Scientist: The target is a nucleotidyltransferase domain-containing protein from Blautia, possibly just one domain of it: MSKLMQDLIEEYVEAIKKIYGSHVRQIILYGSYARGDFRPDSDVDIMILVDMSDLELKAYAQQLSYMTYDFNMDNDLDIKPIAKSEEMESLF

The starting nanobody, numbered sequentially along its chain, is: QVQLQESGGGLVQAGGSLRLSCAASGSTDNIRTMGWYRQAPGKEREFVATISWVGRAKYADSVKGRFTISRDNAKNTVYLQMNSLKPEDTAVYYCAVRFFNFSGDPSRTFYWGQGTQVTVSS

Modelled complex:
């Protein structure tokens, strides 16, 4: 993965942290990026695991959508985020 | 509102150096990028350099290797170190900031400073 793409993903992760704050559990890159075979026009598939209920998560959907659209347009990217609820696990 | 205050412009001989500064104040929490554009007399405003919150810099081809952009996130201040200046670098240099668009309103994402004059004599 190129230095440019690594930097862009890092910038996008910063925006995710501004939206969800301390509720972010994990941010997962998958699809063609995970395989290492993406092209300039490939989707950037990102899963965001957030420590909140499904109902609470819906309150952030519009912010995520607006920010992602703007970021994609600025950088000529096609990031496709999926935010999922992951409340506290019984392991702890 | 964000407020931008540029400084560091002036007159310099060709081959010389200047360092521009721009401090952002007011509503600064969601600044994504800070940067510099310039406008020479009779020309359109053109991109010079930008730097992201995580330090990723971009440069116009005409300034690569001569200009270095940096930022101090604690002070919300961006700097442009301009070395090996040429007469064609003469312009008004504008600080610019771009915010993350969390609201969906594009009119609130991009702001300019008042500009600072840089004049490079031959």
């Amino acid at each position: 993965m190129s230095k440019l793409m690594q930097d862009l993903i890092e910038e996008y992760v910063e925006a995710i942290k501004k939206i969800y704050g301390s509720h972010v559990r994990q941010i997962i890159l998958y699809g063609s990026y995970a395989r290492g075979d993406f092209r300039p026009d490939s989707d950037v598939d990102i899963m965001i695991l957030v420590d909140m209920s499904d109902l609470e998560l819906k309150a952030y959907a519009q912010q995520l959508s607006y920010m992602t659209y703007d970021f994609n347009m600025d950088n000529d990217l096609d990031i496709k985020p999926i935010a999922k609820s992951e409340e506290m696990e019984s392991l702890f | 509102q964000v407020q931008l205050q540029e400084s560091g412009g002036g007159l310099v001989q060709a081959g010389g150096s200047l360092r521009l500064s721009c401090a952002a104040s007011g509503s600064t929490d969601n600044i994504r990028t800070m940067g510099w554009y310039r406008q020479a007399p009779g020309k359109e405003r053109e991109f010079v350099a930008t730097i992201s919150w995580v330090g990723r810099a971009k440069y116009a081809d005409s300034v690569k290797g001569r200009f270095t952009i940096s930022r101090d996130n604690a002070k919300n201040t961006v700097y442009l170190q301009m070395n090996s200046l040429k007469p064609e670098d003469t312009a008004v240099y504008y600080c610019a900031v771009r915010f993350f668009n969390f609201s969906g309103d594009p009119s609130r994402t991009f702001y300019w400073g008042q500009g600072t004059q840089v004049t490079v004599s031959s």

Where does it sit?

Colleague: On a helical surface, where the target's acidic Asp7, Glu10, Glu11, Glu14, Asp70 and Asp74 flank a less polar patch around Ala15, Ile19 and Met67. The binder's CDR2 faces the glutamates, Phe100 and Phe102 of CDR3 cover the patch, and Arg32 and Arg98 pair with Asp70 and Asp74. Every structure and outcome here is computed, not measured.

Scientist: Would you keep the W53V variant or drop it?

Colleague: Keep it; predicted binding improves greatly, making it the running best. In CDR2, valine rests against the target's Glu14 as tryptophan did. The binder's Ser52 and Arg56 lose their polar links to Glu11, but Arg32 gains a salt bridge there and reaches Phe71, while Arg56 reaches Leu4. The smaller side chain may let the loops settle better.

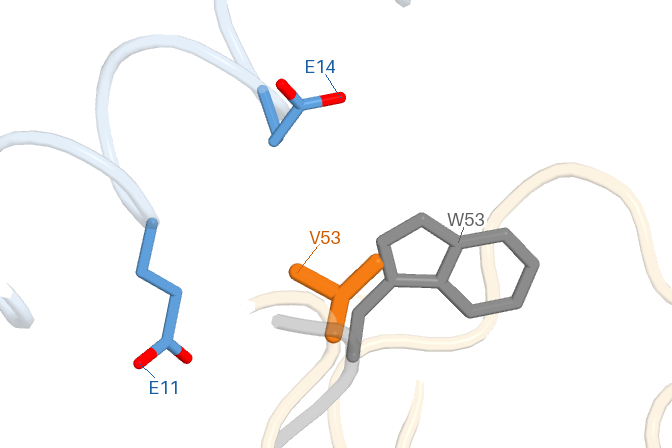
W53V beside the target's Glu11 and Glu14, with the old side chain gray, the new one orange and target residues blue. Throughout, dashed lines are the polar contacts of just the one model drawn; the text goes by what most predictions agree on, which may be fewer bonds.

Scientist: Does R56W with F102W strengthen or weaken the complex?

Colleague: It weakens it sharply in the prediction. Arg56 lies against the target's Leu4 and Asp7, and Phe102 against Ala15, Lys18, Ile19 and Met67. The variant has no reliable placement, so I can't apportion blame between the tryptophans.

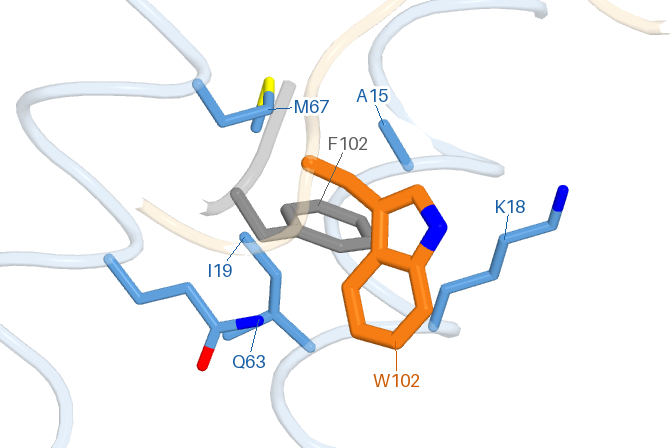
F102W with the target's Ala15, Lys18, Ile19, Gln63 and Met67.

Scientist: Is F100I likely to hurt the interaction?

Colleague: Yes, it likely hurts badly. Phenylalanine touches the target's Glu11 and Ala15, whereas isoleucine meets Ala15, Lys18 and Met67. The surrounding contacts that W53V changed largely revert, suggesting that the flat ring supports the newer arrangement.

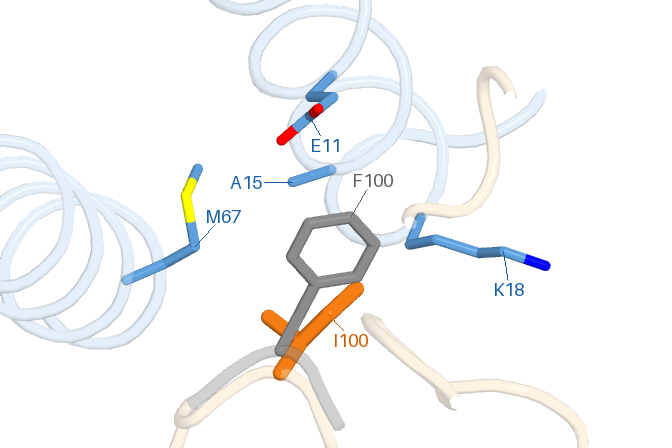
F100I with the target's Glu11, Ala15, Lys18 and Met67.

Scientist: Does F102W alone bind less or more avidly than the running best?

Colleague: Far less avidly, by prediction. Tryptophan touches the same target residues as phenylalanine, but the binder's Arg32 leaves Phe71 and its Phe100 leaves Glu11. The larger ring may nudge its neighbors out of position.

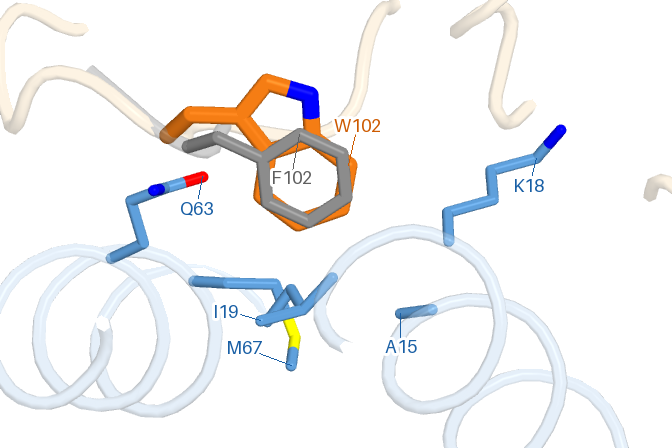
F102W among the target's Ala15, Lys18, Ile19, Gln63 and Met67.

Scientist: Should I prioritize V53S with F100V?

Colleague: No; predicted binding falls steeply, with no dependable pose. Both substitutions remove nonpolar surface, from Val53 against the target's Glu14 and from Phe100 against Glu11 and Ala15. Either loss could matter.

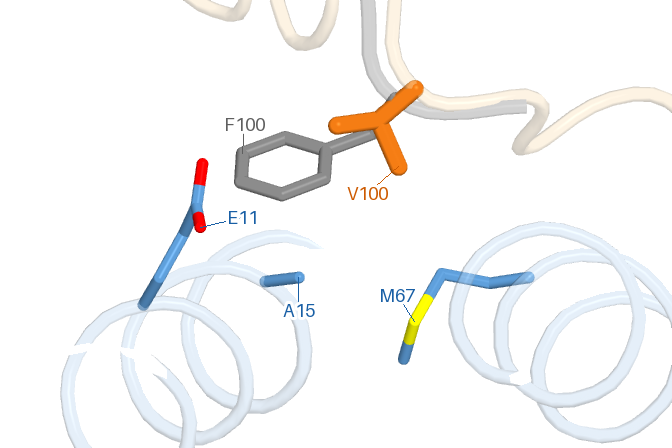
F100V with the target's Glu11, Ala15 and Met67.

Scientist: Keep or drop S103E with P106G?

Colleague: Drop it; modelled binding suffers heavily, and the placement becomes uncertain. In CDR3, Ser103 only grazes the target's Tyr66 and Pro106 has no lasting contact. Glutamate adds negative charge near an acidic surface and glycine may loosen the loop, but these explanations can't be separated.

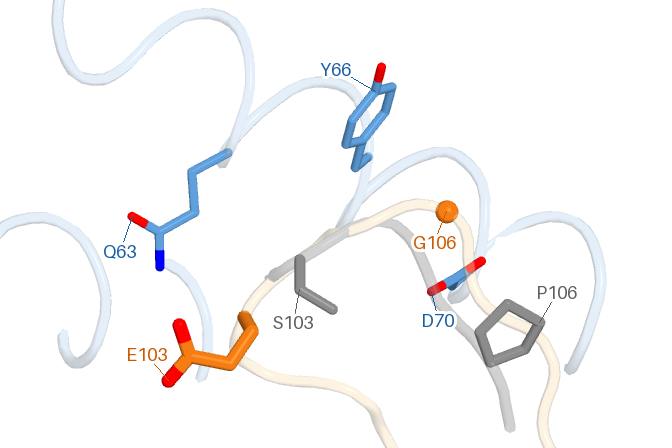
S103E and P106G with the target's Gln63, Tyr66 and Asp70.

Scientist: Does K58N with F110Q strengthen or weaken the complex?

Colleague: It strengthens it in the prediction, and both substitutions join the running best. Neither position 58 in CDR2 nor 110 in CDR3 touches the target consistently, before or after. The contacts don't explain the gain or say which change supplies it.

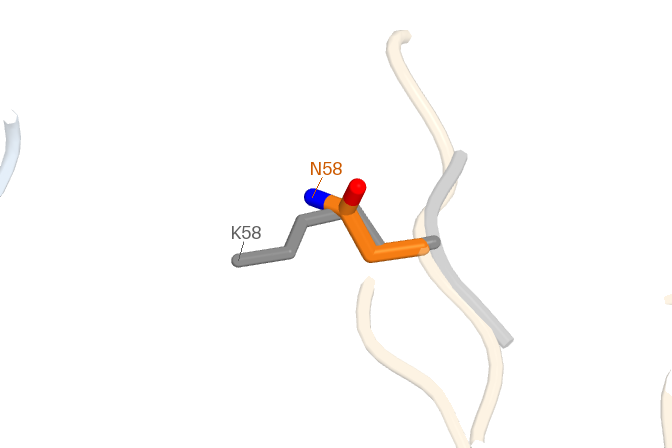
K58N, with no target residue close enough to be drawn.

Scientist: Is R56K with N101Y likely to hurt?

Colleague: Yes, a large loss is predicted, with no trustworthy pose. Lysine keeps Arg56's charge but lacks its broad guanidinium group beside the target's Leu4 and Asp7. Asn101 lies against Asp70 and makes a backbone-to-backbone hydrogen bond with Met67, an approach that tyrosine might crowd.

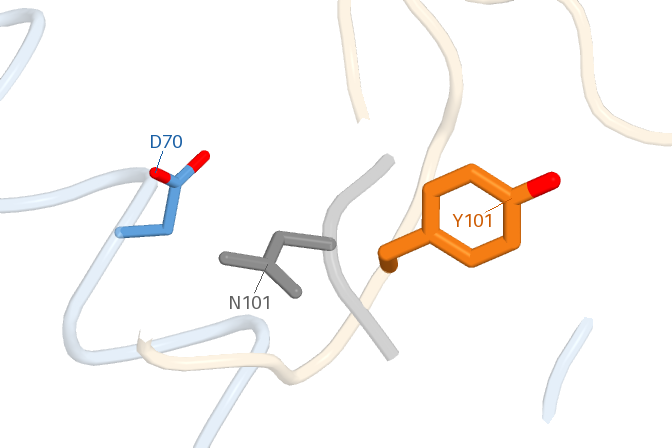
N101Y, laid onto the earlier design's pose, beside the target's Asp70.

Scientist: Does S103W bind less or more avidly than the running best?

Colleague: Less avidly, as modelled. Tryptophan only brushes the target's Tyr66, just as serine does. The added bulk finds no new packing, though the contacts don't show why it does harm.

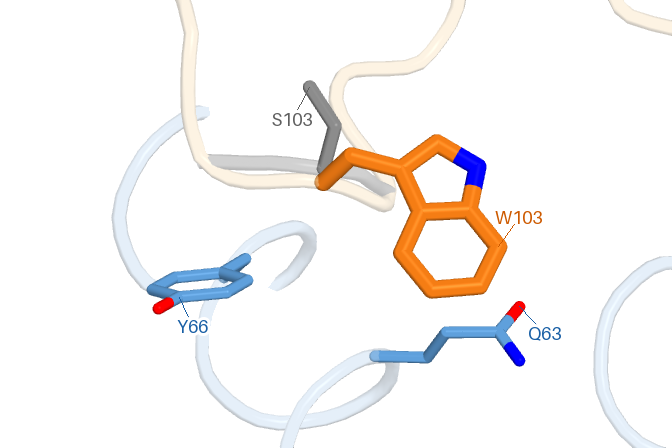
S103W with the target's Gln63 and Tyr66.

Scientist: Should I prioritize G104V?

Colleague: No; computed binding drops sharply. Gly104 skims the target's Tyr66, and the valine variant can't be placed with confidence. Glycine allows backbone angles that valine resists, so CDR3 may need it to hold its shape.

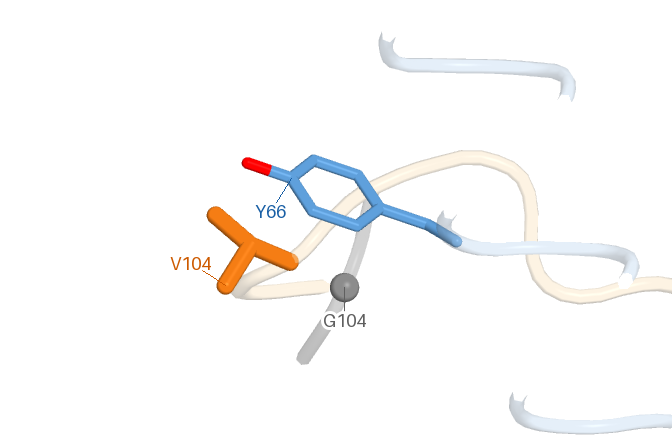
G104V beside the target's Tyr66.

Scientist: Would you keep or drop V53W with N58K?

Colleague: Drop it; predicted binding suffers greatly. Both are reversions to the starting residues. Trp53 still meets the target's Glu14, Lys58 grazes Asn75, and the binder's Arg32 stops packing against Asp74. This fits the earlier preference for valine, though Lys58 may contribute.

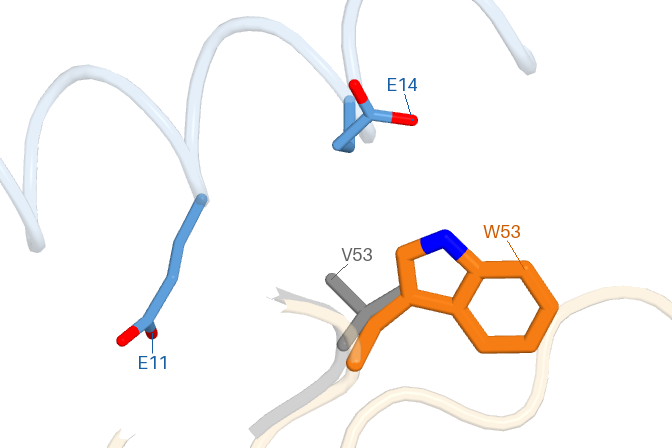
V53W with the target's Glu11 and Glu14.

Scientist: Does F100Y with N101S strengthen or weaken the complex?

Colleague: It is predicted to weaken it greatly. Ser101 preserves the backbone bond to the target's Met67 and the contact with Asp70. Tyr100 keeps Ala15 but trades Glu11 and Met67 for Lys18. That shift makes the added hydroxyl a suspect, without clearing the serine.

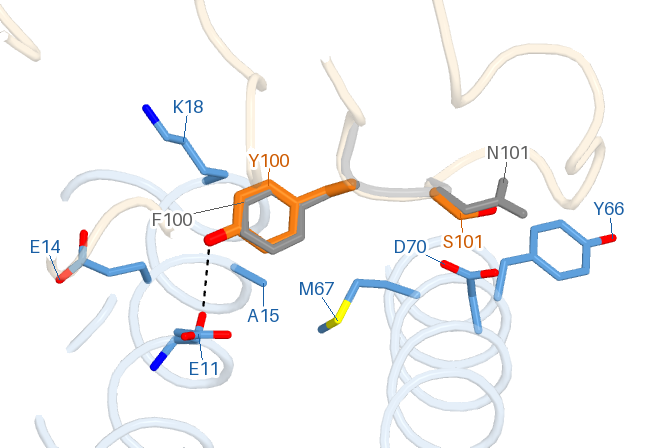
F100Y and N101S with the target's Glu11, Glu14, Ala15, Lys18, Tyr66, Met67 and Asp70.

Scientist: Is S52V with F102L likely to hurt?

Colleague: Yes, severely in the prediction, and no convincing pose emerges. Valine removes a hydroxyl at the edge of the target's Glu11, while leucine replaces the ring covering Ala15, Lys18, Ile19 and Met67. Phenylalanine may be the right size there, but this pair can't establish that.

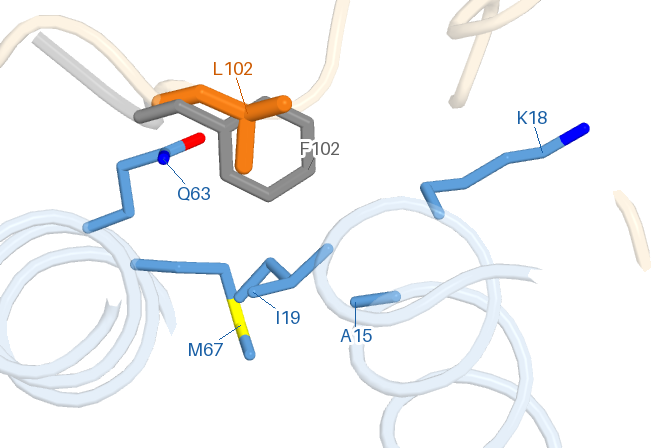
F102L with the target's Ala15, Lys18, Ile19, Gln63 and Met67.

Scientist: Does D29L with V54G bind less or more avidly than the running best?

Colleague: Much less avidly, by prediction, and its position is unresolved. Asp29 in CDR1 has a backbone hydrogen bond with the target's Lys18, and leucine removes a negative charge near that lysine. Glycine strips away Val54's packing against Glu10 and Glu11. Either could be responsible.

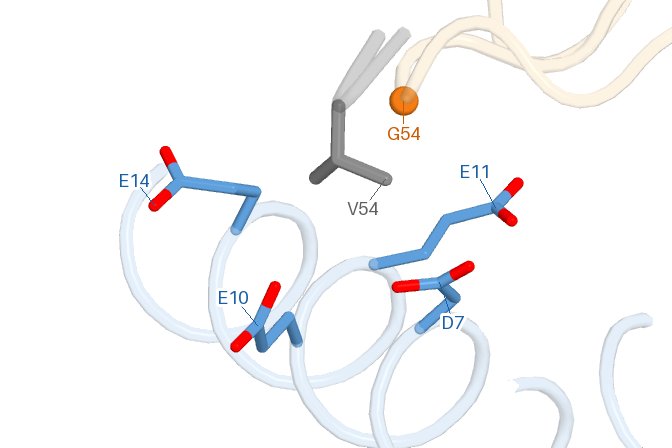
V54G with the target's Asp7, Glu10, Glu11 and Glu14.

Scientist: Should I prioritize R32Y with F99L?

Colleague: Yes; predicted binding rises greatly, and this becomes the running best. Arg32 in CDR1 forms salt bridges with the target's Glu11, Asp70 and Asp74. Tyrosine instead hydrogen-bonds to Glu11 and Asn75 and lies against Glu11 and Phe71. A ring with a polar tip may suit that mixed surface better than a flexible charge. Position 99 has no persistent contact as either residue, but could shape CDR3, so the credit stays with the pair.

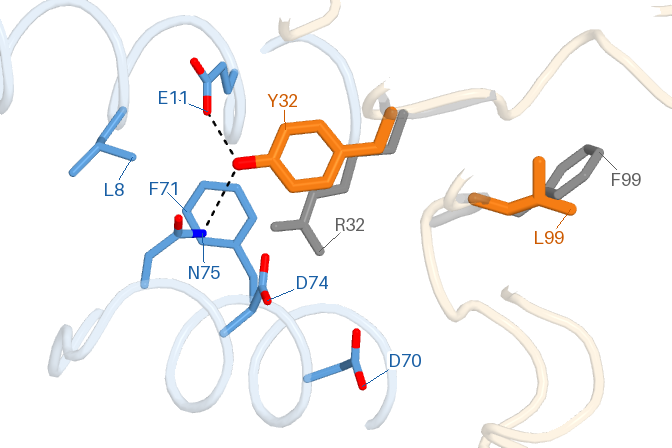
R32Y and F99L with the target's Leu8, Glu11, Asp70, Phe71, Asp74 and Asn75.

Scientist: Keep or drop V54A with R56Y?

Colleague: Drop it; expected binding suffers heavily, with no reliable pose. Val54 fits against the target's Asp7, Glu10 and Glu11, while Arg56 touches Leu4 and Asp7 and again forms a salt bridge with Glu11. Alanine offers less packing surface and tyrosine has no positive charge, so both could cost something.

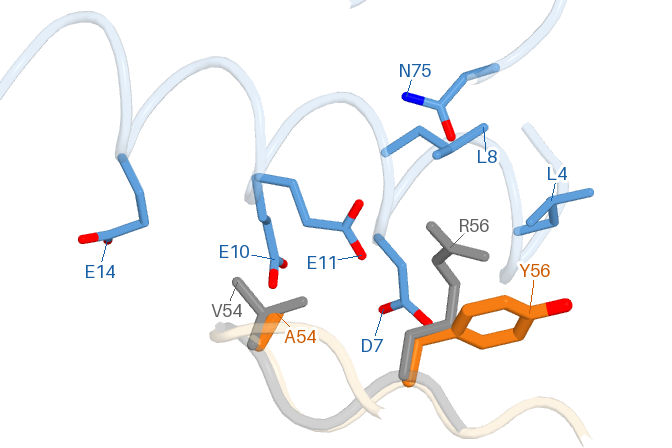
R56Y and V54A, laid onto the earlier design's pose, with the target's Leu4, Asp7, Leu8, Glu10, Glu11, Glu14 and Asn75.

Scientist: Which design comes out best overall?

Colleague: The one carrying R32Y, W53V, K58N, F99L and F110Q. It is predicted to bind far better than the start, with a confidently modelled interface.

Its sequence is: QVQLQESGGGLVQAGGSLRLSCAASGSTDNIYTMGWYRQAPGKEREFVATISVVGRANYADSVKGRFTISRDNAKNTVYLQMNSLKPEDTAVYYCAVRLFNFSGDPSRTQYWGQGTQVTVSS

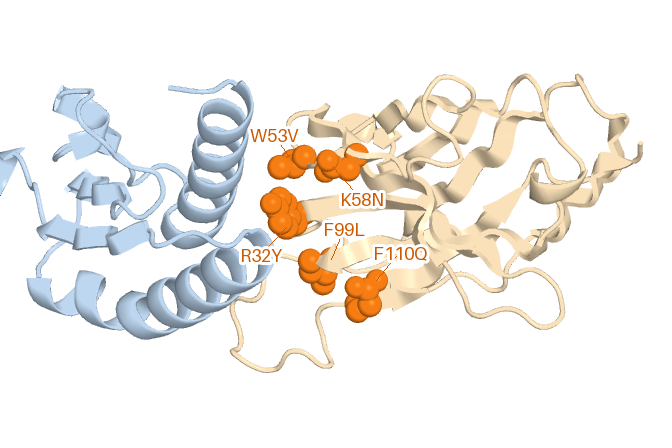
The whole final complex, with the target pale blue, the binder pale orange and side chains that differ from the start as orange spheres.

Scientist: So what does this target want from a binder?

Colleague: The predictions favor compact valines at 53 and 54 against the target's glutamates, and phenylalanines at 100 and 102 over the patch around Ala15. The target's Glu11 is a hub for the binder's Tyr32, Ser52 and Arg56, which supply hydroxyls and positive charge. Arg98 pairs with the target's Asp70 and Asp74, though it is never varied, and Asn101 and Asp29 add backbone bonds to Met67 and Lys18. The cases for Tyr32, Ser52, Val54, Arg56, Asn101 and Asp29 rest on paired substitutions, as do those for the noncontacting Asn58, Leu99 and Gln110.

The clearest things to avoid are tryptophan at 53, 102 or 103, isoleucine at 100 and valine in place of Gly104. Even on this acidic surface, the predictions seem to reward close fit more than extra bulk or as many salt bridges as possible.